# A helical minibinder against a VapC45 PIN-like domain

The target, a VapC45 PIN-like domain-containing protein from Actinomycetes: MSTPRFDTSTTASPDHVPAAPQSSRWFVDENSLGVAKALAYVRGDITWPGAPDGPVPAGAADTAWLPIVGRAGLVVLTRDKRIRSRPLERQTLLDHGVRACFLTSGGSLDLFSQLRLWLRYWDDIESLVIEQPAPWLASVTRTGVRVFDTCGTDRQPS

The starting design, a 71-residue minibinder: MSKEWVEEYMRKFEEAARAGDERALMNLMLEAIDELERNMESEEEIRELGKEYEKEFVELLERLAELKAQR

Structure prediction before any mutation:
Amino acid sequence: MSTPRFDTSTTASPDHVPAAPQSSRWFVDENSLGVAKALAYVRGDITWPGAPDGPVPAGAADTAWLPIVGRAGLVVLTRDKRIRSRPLERQTLLDHGVRACFLTSGGSLDLFSQLRLWLRYWDDIESLVIEQPAPWLASVTRTGVRVFDTCGTDRQPS
Amino acid sequence: MSKEWVEEYMRKFEEAARAGDERALMNLMLEAIDELERNMESEEEIRELGKEYEKEFVELLERLAELKAQR
């Protein structure tokens, strides 16, 4: 059974194995489960803590899920501003080889506003995933996607 | 959203779901979000009505999931 050839897979042939589940590519953290559920309506490669076929159990602490996500190469989608603003938490993500996108806002975001930003900039995020080697941290705002940290080597604008 | 817009949207979503076209489904989801925004009068109204639009959006997603399951 071939997987849909219109995905990124190049090996979906009669190479014999029927109907295997697609590998997840995106990990939505537990604070954004509504986003995970909405995206899962339209994509087959979304996972989250406690997902039935996912590698991260519900309630997993950061120390547990970061190594899993990093080793699996999942790109993290999150609203957790503490990671951006706390150097130790930021370095922990980078140390695990993680690629992460953060929704940044000046206030609260409802589900509608969160989804709008992810969907609006999804292609830019995919391009970043293809073009920029792990690890990296990027912000997603109303104006676009911007990498703000990589492997501890910060690009100084001046 | 007009009734005519919703009927056309549901037809496009069903067609994309039957084809298994994830890219088209994502674009359709964004279209629905953009249409809700277009029917608002101001950014202040968008912020104040966000919870109401969230409920409407979730209801739309549930209807779309039912259509996807029916094929």

## The site

One side of the target's site was formed by helical Ala38, Tyr41 and Val42, followed by Arg43 and Gly44 in a loop. The other ran from Asp110, also in a loop, through a helical stretch bearing Leu111, Phe112, Leu115, Arg116, Leu119, Arg120, Trp122 and Asp123. The binder met this surface with its second and third helices.

All structures and outcomes described here were computed, and none was confirmed by experiment. Each mutant carried one substitution and was compared with the current lead, the best design up to that point.

## The end of helix 2 and the face of helix 3

The first mutant changed binder asparagine 39, which had no persistent contact with the target, to arginine. Its predicted affinity exceeded that of the starting design, and it became the current lead. Arg39 made no lasting contact either, but the pose shifted, bringing binder Phe13 and Leu64 against target Tyr41. Any benefit was presumably indirect.

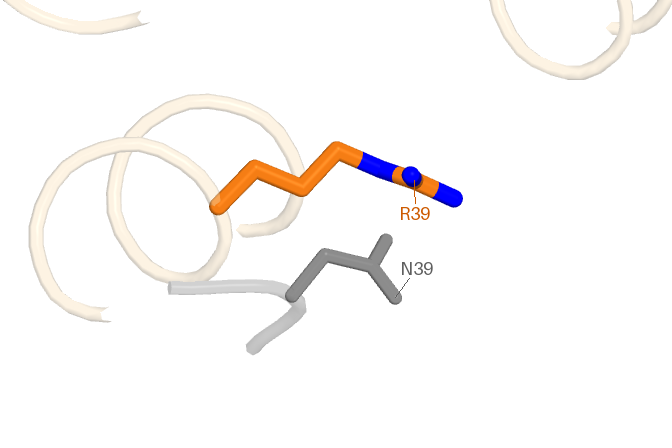
Asparagine 39 to arginine, with the old side chain gray and the new one orange; target residues, blue in these close-ups, are too distant to be drawn. Only one of the repeated predictions is pictured each time, with dashes for its possible hydrogen bonds; the text counts only contacts that most of the models share.

Valine 58 in helix 3, which only grazed target Gly34, Lys37 and Leu111, was changed to tryptophan. In the model, the change seemed to hurt, and it was dropped. The indole reached target Ala38, Tyr41, Leu111 and Phe112, but binder Phe13 left Tyr41 and binder Glu54 left Leu111. The bulky ring may have won its contacts at its neighbors' expense.

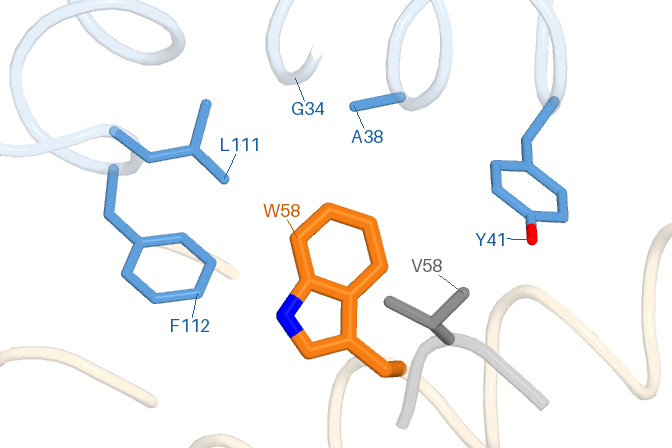
Valine 58 to tryptophan, with the old binder laid onto the new pose, beside target Gly34, Ala38, Tyr41, Leu111 and Phe112.

Binder lysine 68, hydrogen-bonded to the backbone of target Tyr41, was replaced by arginine. This substitution left the predicted interaction essentially alone and was not kept. Arg68 rested against Tyr41 instead, apparently an even trade of a hydrogen bond for packing.

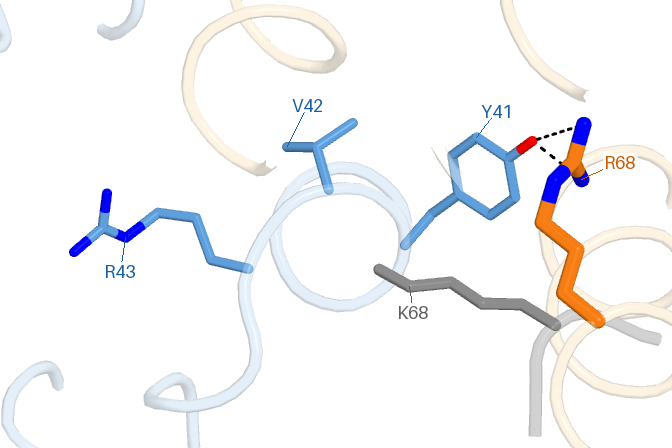
Lysine 68 to arginine, near target Tyr41, Val42 and Arg43.

## Across the site, from Trp122 to Tyr41

Methionine 26 in helix 2, nestled among target Val42, Arg43, Leu119 and Trp122, was changed to tyrosine. Predicted affinity trailed far behind that of the current lead. No reliable pose emerged, so new contacts could not be read. A rigid ring may have been unable to follow a space that flexible methionine could fill.

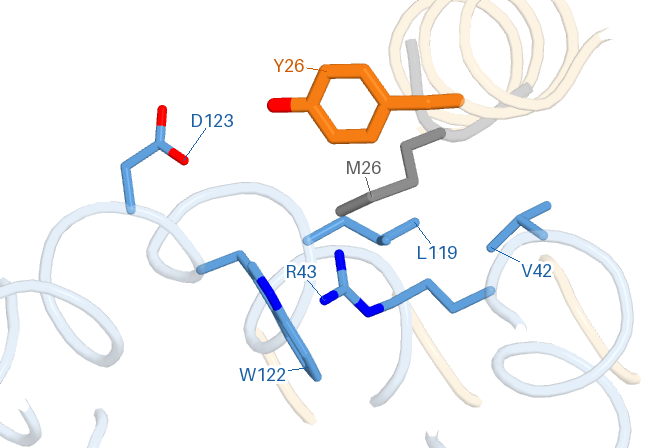
Methionine 26 to tyrosine, laid onto the earlier design's pose, with target Val42, Arg43, Leu119, Trp122 and Asp123.

Glutamate 54 in helix 3 lay against target Leu111 and, in the starting design, had been close to the like charge of target Asp110. Changing it to arginine seemed to hurt predicted binding badly, and the binder could not be placed with confidence. A charge opposite to that of Asp110 was evidently not enough; perhaps the long side chain lacked room.

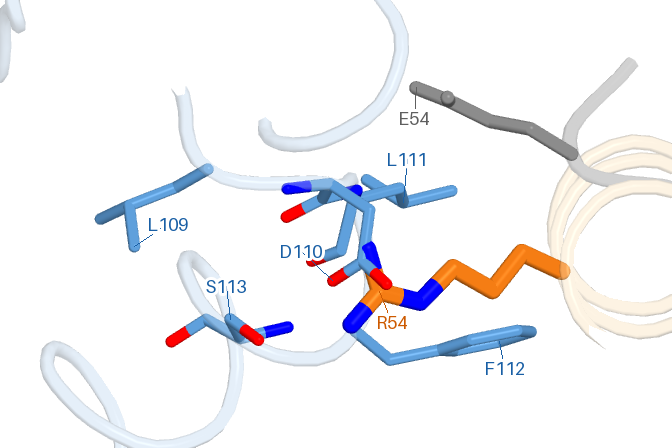
Glutamate 54 to arginine, laid onto the earlier design's pose, with target Leu109, Asp110, Leu111, Phe112 and Ser113.

Binder leucine 61, which touched target Ala38 and Tyr41, was changed to tryptophan. The substitution strengthened the predicted interaction and was carried forward. Yet Trp61 had no consistent target contact, binder Glu54 came away from target Leu111, and binder Leu64 and Lys68 lost their hold on Tyr41. The contacts did not explain the gain.

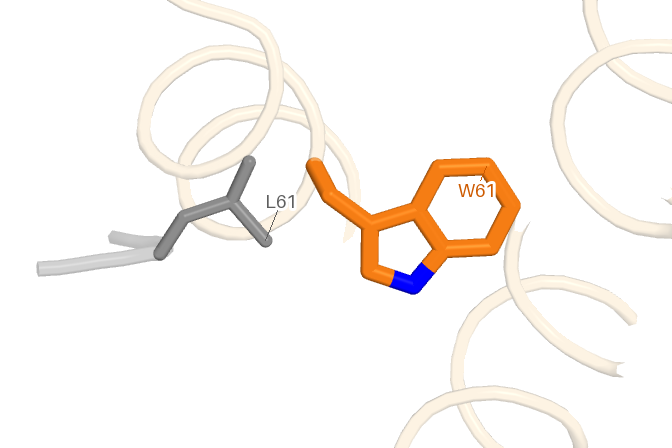
Leucine 61 to tryptophan, with the old binder laid onto the new pose and no target residue near enough to be drawn.

## The nonpolar face of helix 2

Binder leucine 30, lying against target Arg116 and Leu119, was changed to valine. The affinity computed for this mutant fell far short of the current lead's, and its placement was uncertain. Valine is shorter and less favorable in a helix, and either property could have contributed.

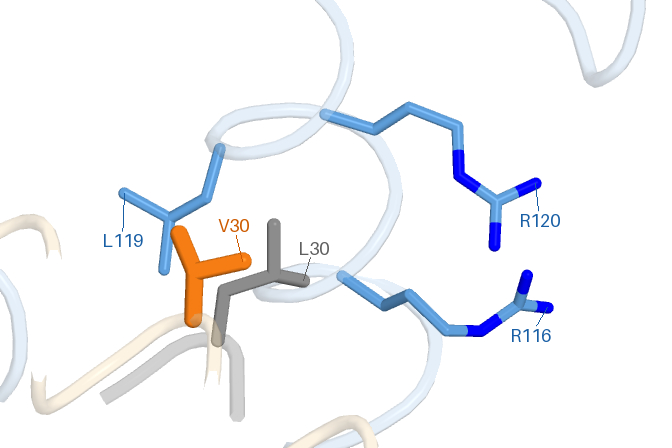
Leucine 30 to valine, near target Arg116, Leu119 and Arg120.

Binder methionine 26, still among target Val42, Arg43, Leu119 and Trp122, was next changed to glutamate. The change appeared highly damaging in the prediction, which yielded no dependable pose. Despite the nearby Arg43, burying a carboxylate among nonpolar groups was probably costly. With the tyrosine result, this suggested that both shape and nonpolar character mattered here.

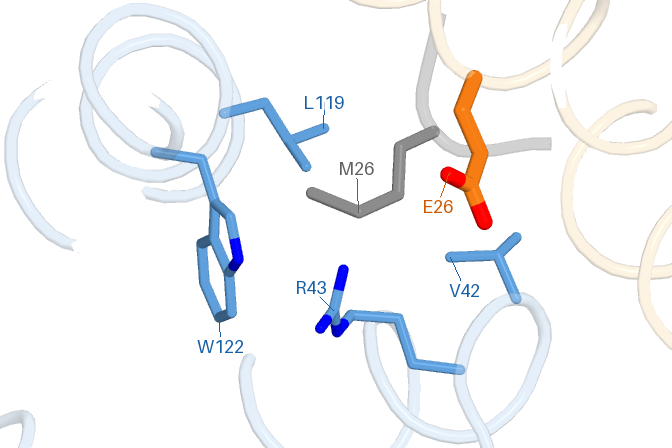
Methionine 26 to glutamate, near target Val42, Arg43, Leu119 and Trp122.

Binder isoleucine 33, in contact with target Phe112, Leu115 and Arg116, was replaced by serine. This greatly weakened the modelled interaction and left the binding mode unresolved. A small polar side chain likely could not fill the nonpolar space that isoleucine had fitted.

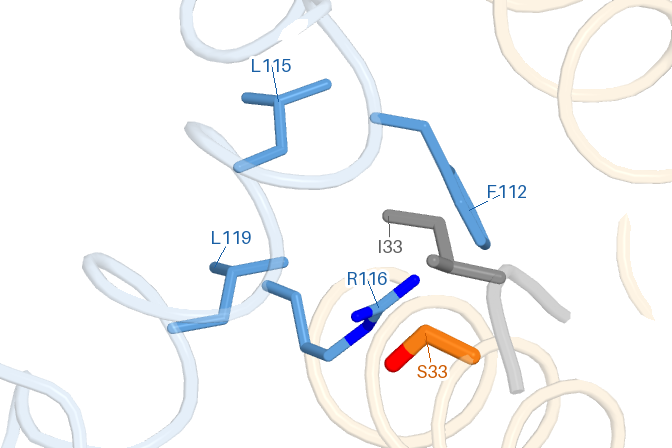
Isoleucine 33 to serine, near target Phe112, Leu115, Arg116 and Leu119.

Binder leucine 25, which leaned on target Val42, was changed to valine. Expected affinity dropped far below that of the current lead, again without a trustworthy pose. The shorter side chain may have failed to reach Val42 or unsettled the helix. None of these helix 2 substitutions was retained.

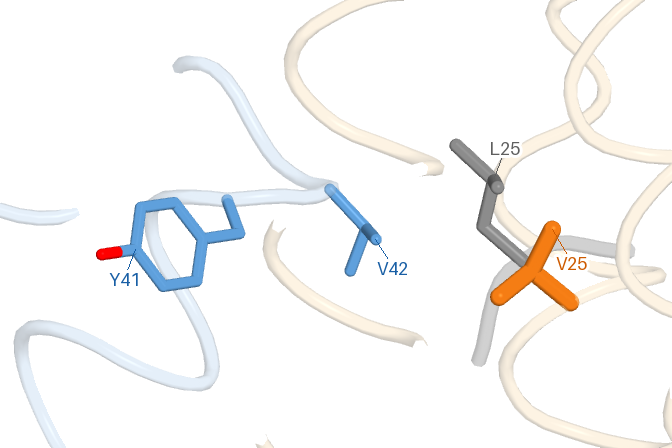
Leucine 25 to valine, near target Tyr41 and Val42.

## Helix 3 beside Asp110 and Phe112

Binder glutamate 54, by now only brushing target Leu111, was changed to glutamine. The change seemed to help predicted binding greatly, and the mutant became the current lead. Gln54 formed a hydrogen bond with target Asp110 and lay against Phe112, while binder Phe13 gained contact with target Val42. The amide plausibly removed a repulsion and supplied a donor while, unlike arginine, keeping glutamate's size.

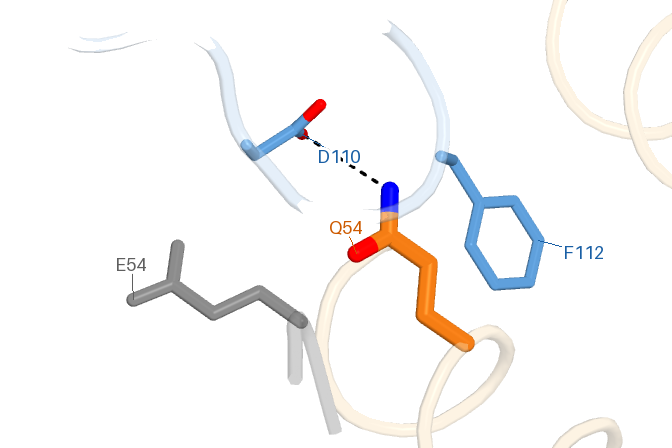
Glutamate 54 to glutamine, with the old binder laid onto the new pose, beside target Asp110 and Phe112.

In this new lead, binder tryptophan 61 touched target Tyr41 and Phe112. Returning it to leucine sharply weakened the computed interaction, so tryptophan stayed. Leu61 reached only Tyr41, and binder Phe13 lost target Val42. The larger ring may have helped by spanning both sides of the site, although that could not account for its earlier advantage.

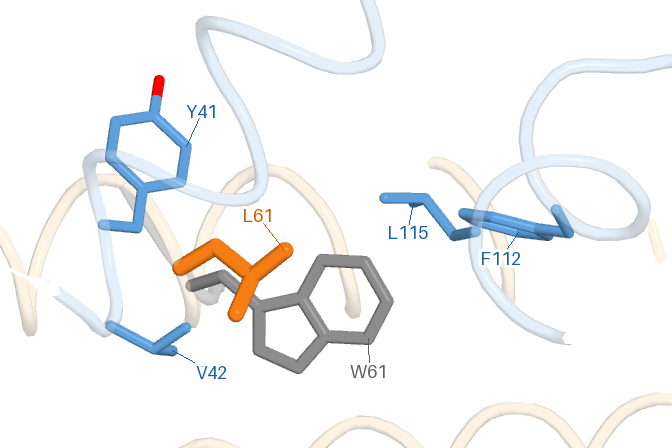
Tryptophan 61 to leucine, near target Tyr41, Val42, Phe112 and Leu115.

## Helix 2 from Val42 to Arg116

Binder methionine 29, seated against target Ala38, Val42 and Leu119, was changed to glutamine. The predicted affinity lagged far behind the current lead's. Gln29 hydrogen-bonded to the backbone of Ala38 and touched target Val42, Leu115 and Leu119; binder Trp61 gained Ala38, while binder Phe13 lost Val42. The new hydrogen bond probably did not repay the cost of burying an amide among nonpolar residues.

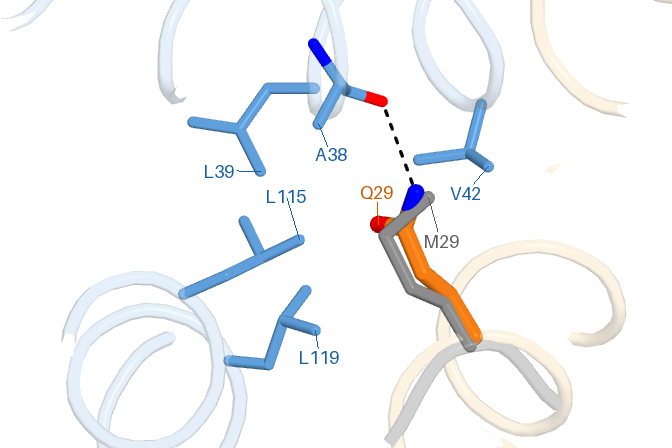
Methionine 29 to glutamine, near target Ala38, Leu39, Val42, Leu115 and Leu119.

Binder isoleucine 33, still against target Phe112, Leu115 and Arg116, was this time changed to leucine. The change seemed to hurt severely in the model. Leu33 kept the same partners, and the only contact lost was between binder Phe13 and target Val42. Since both serine and an isomer fared poorly, the position appeared to need isoleucine's particular shape.

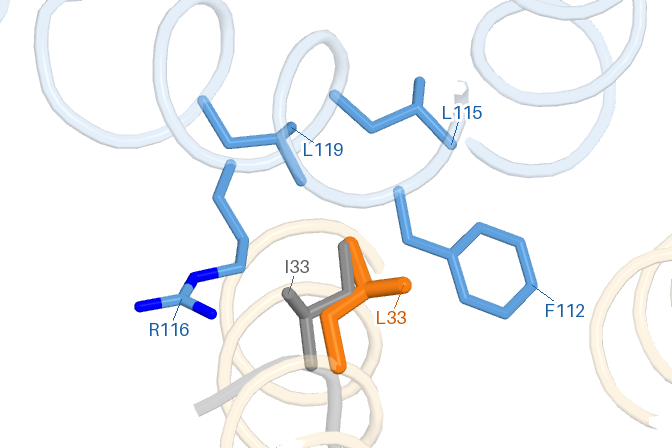
Isoleucine 33 to leucine, near target Phe112, Leu115, Arg116 and Leu119.

Binder glutamate 37, which lay along target Arg116 and formed a salt bridge with it, was changed to histidine. The predicted interaction became much weaker. His37 turned to target Phe112, and the hydrogen bond from binder Gln54 to target Asp110 also disappeared. A largely neutral ring presumably could not replace the charge pair. The current lead stood through all these substitutions.

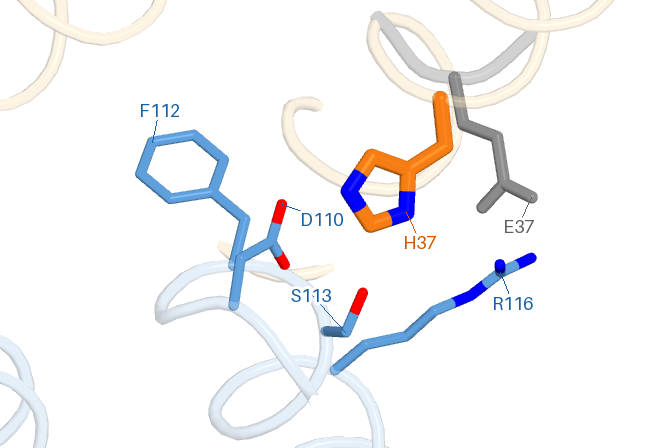
Glutamate 37 to histidine, near target Asp110, Phe112, Ser113 and Arg116.

## Helix 3 over Tyr41

Binder alanine 65, resting on target Tyr41, was changed to tryptophan. Its modelled affinity trailed that of the current lead, and it was set aside. Trp65 touched target Ala40 and Tyr41, but the pose shifted. Binder Phe13 lost target Val42, binder Glu62 lost Tyr41, and binder Asp34 lost its salt bridge with target Arg120. The ring was probably too large for so close an approach.

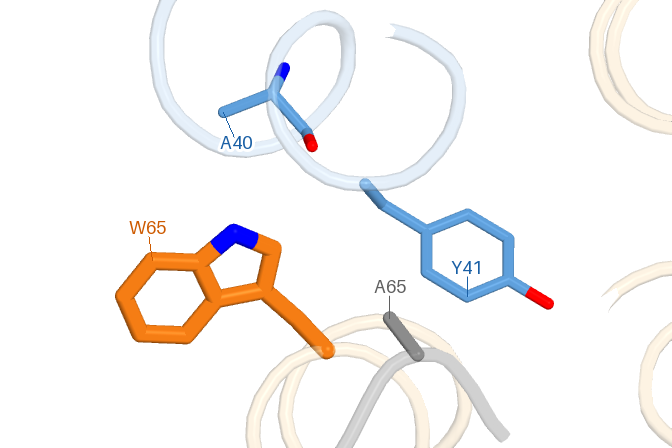
Alanine 65 to tryptophan, near target Ala40 and Tyr41.

The same alanine 65, against target Tyr41, was also changed to glycine. The change seemed to do almost nothing to predicted binding and was not adopted. Gly65 scarcely reached Tyr41, and binder Gln54 lost its hydrogen bond to target Asp110. Smallness apparently mattered more here than the methyl group, and that hydrogen bond may not have been glutamine's main contribution.

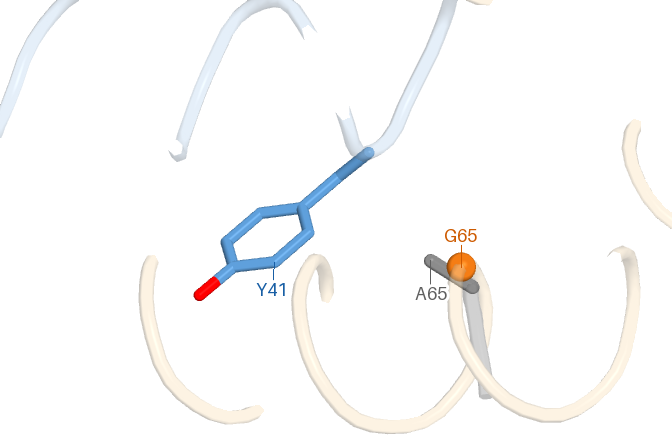
Alanine 65 to glycine, near target Tyr41.

## The whole interface

The best design combined asparagine 39 to arginine, glutamate 54 to glutamine and leucine 61 to tryptophan. Its interface was modelled with confidence, and its predicted binding far surpassed that of the starting design.

Its sequence: MSKEWVEEYMRKFEEAARAGDERALMNLMLEAIDELERRMESEEEIRELGKEYQKEFVELWERLAELKAQR

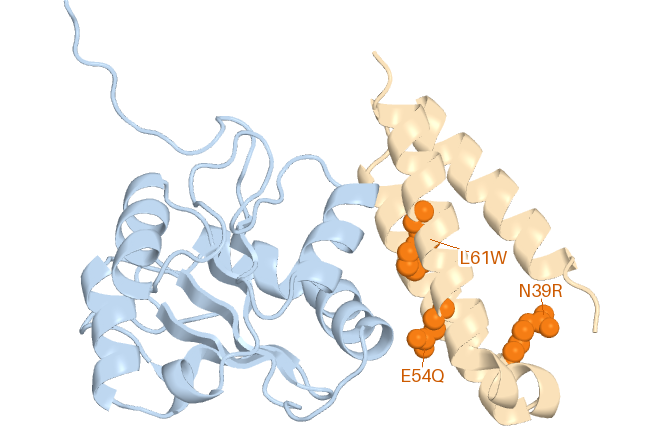
The final complex, with the target pale blue, the binder pale orange and the side chains that differ from the start as orange spheres.

The predictions favored a closely fitted nonpolar face on binder helix 2: Leu25, Met26, Met29, Leu30 and Ile33, covering target Val42, Phe112, Leu115, Leu119 and Trp122. Every replacement tried there was costly, whether shorter, polar, aromatic or merely branched differently. Beside that face, they favored an acidic residue at binder position 37 for target Arg116. Binder Asp34 also paired with target Arg116 and Arg120, and binder Arg23 with target Asp123, though neither was varied.

On helix 3, the predictions favored neutral glutamine at position 54 beside target Asp110, tryptophan at 61 near target Tyr41 and Phe112, and a small residue at 65. Lysine and arginine served about equally at 68, and arginine was preferred at 39 without touching the target. They disfavored glutamate or arginine at 54 and tryptophan at 58 or 65, where added contacts came at the cost of existing ones.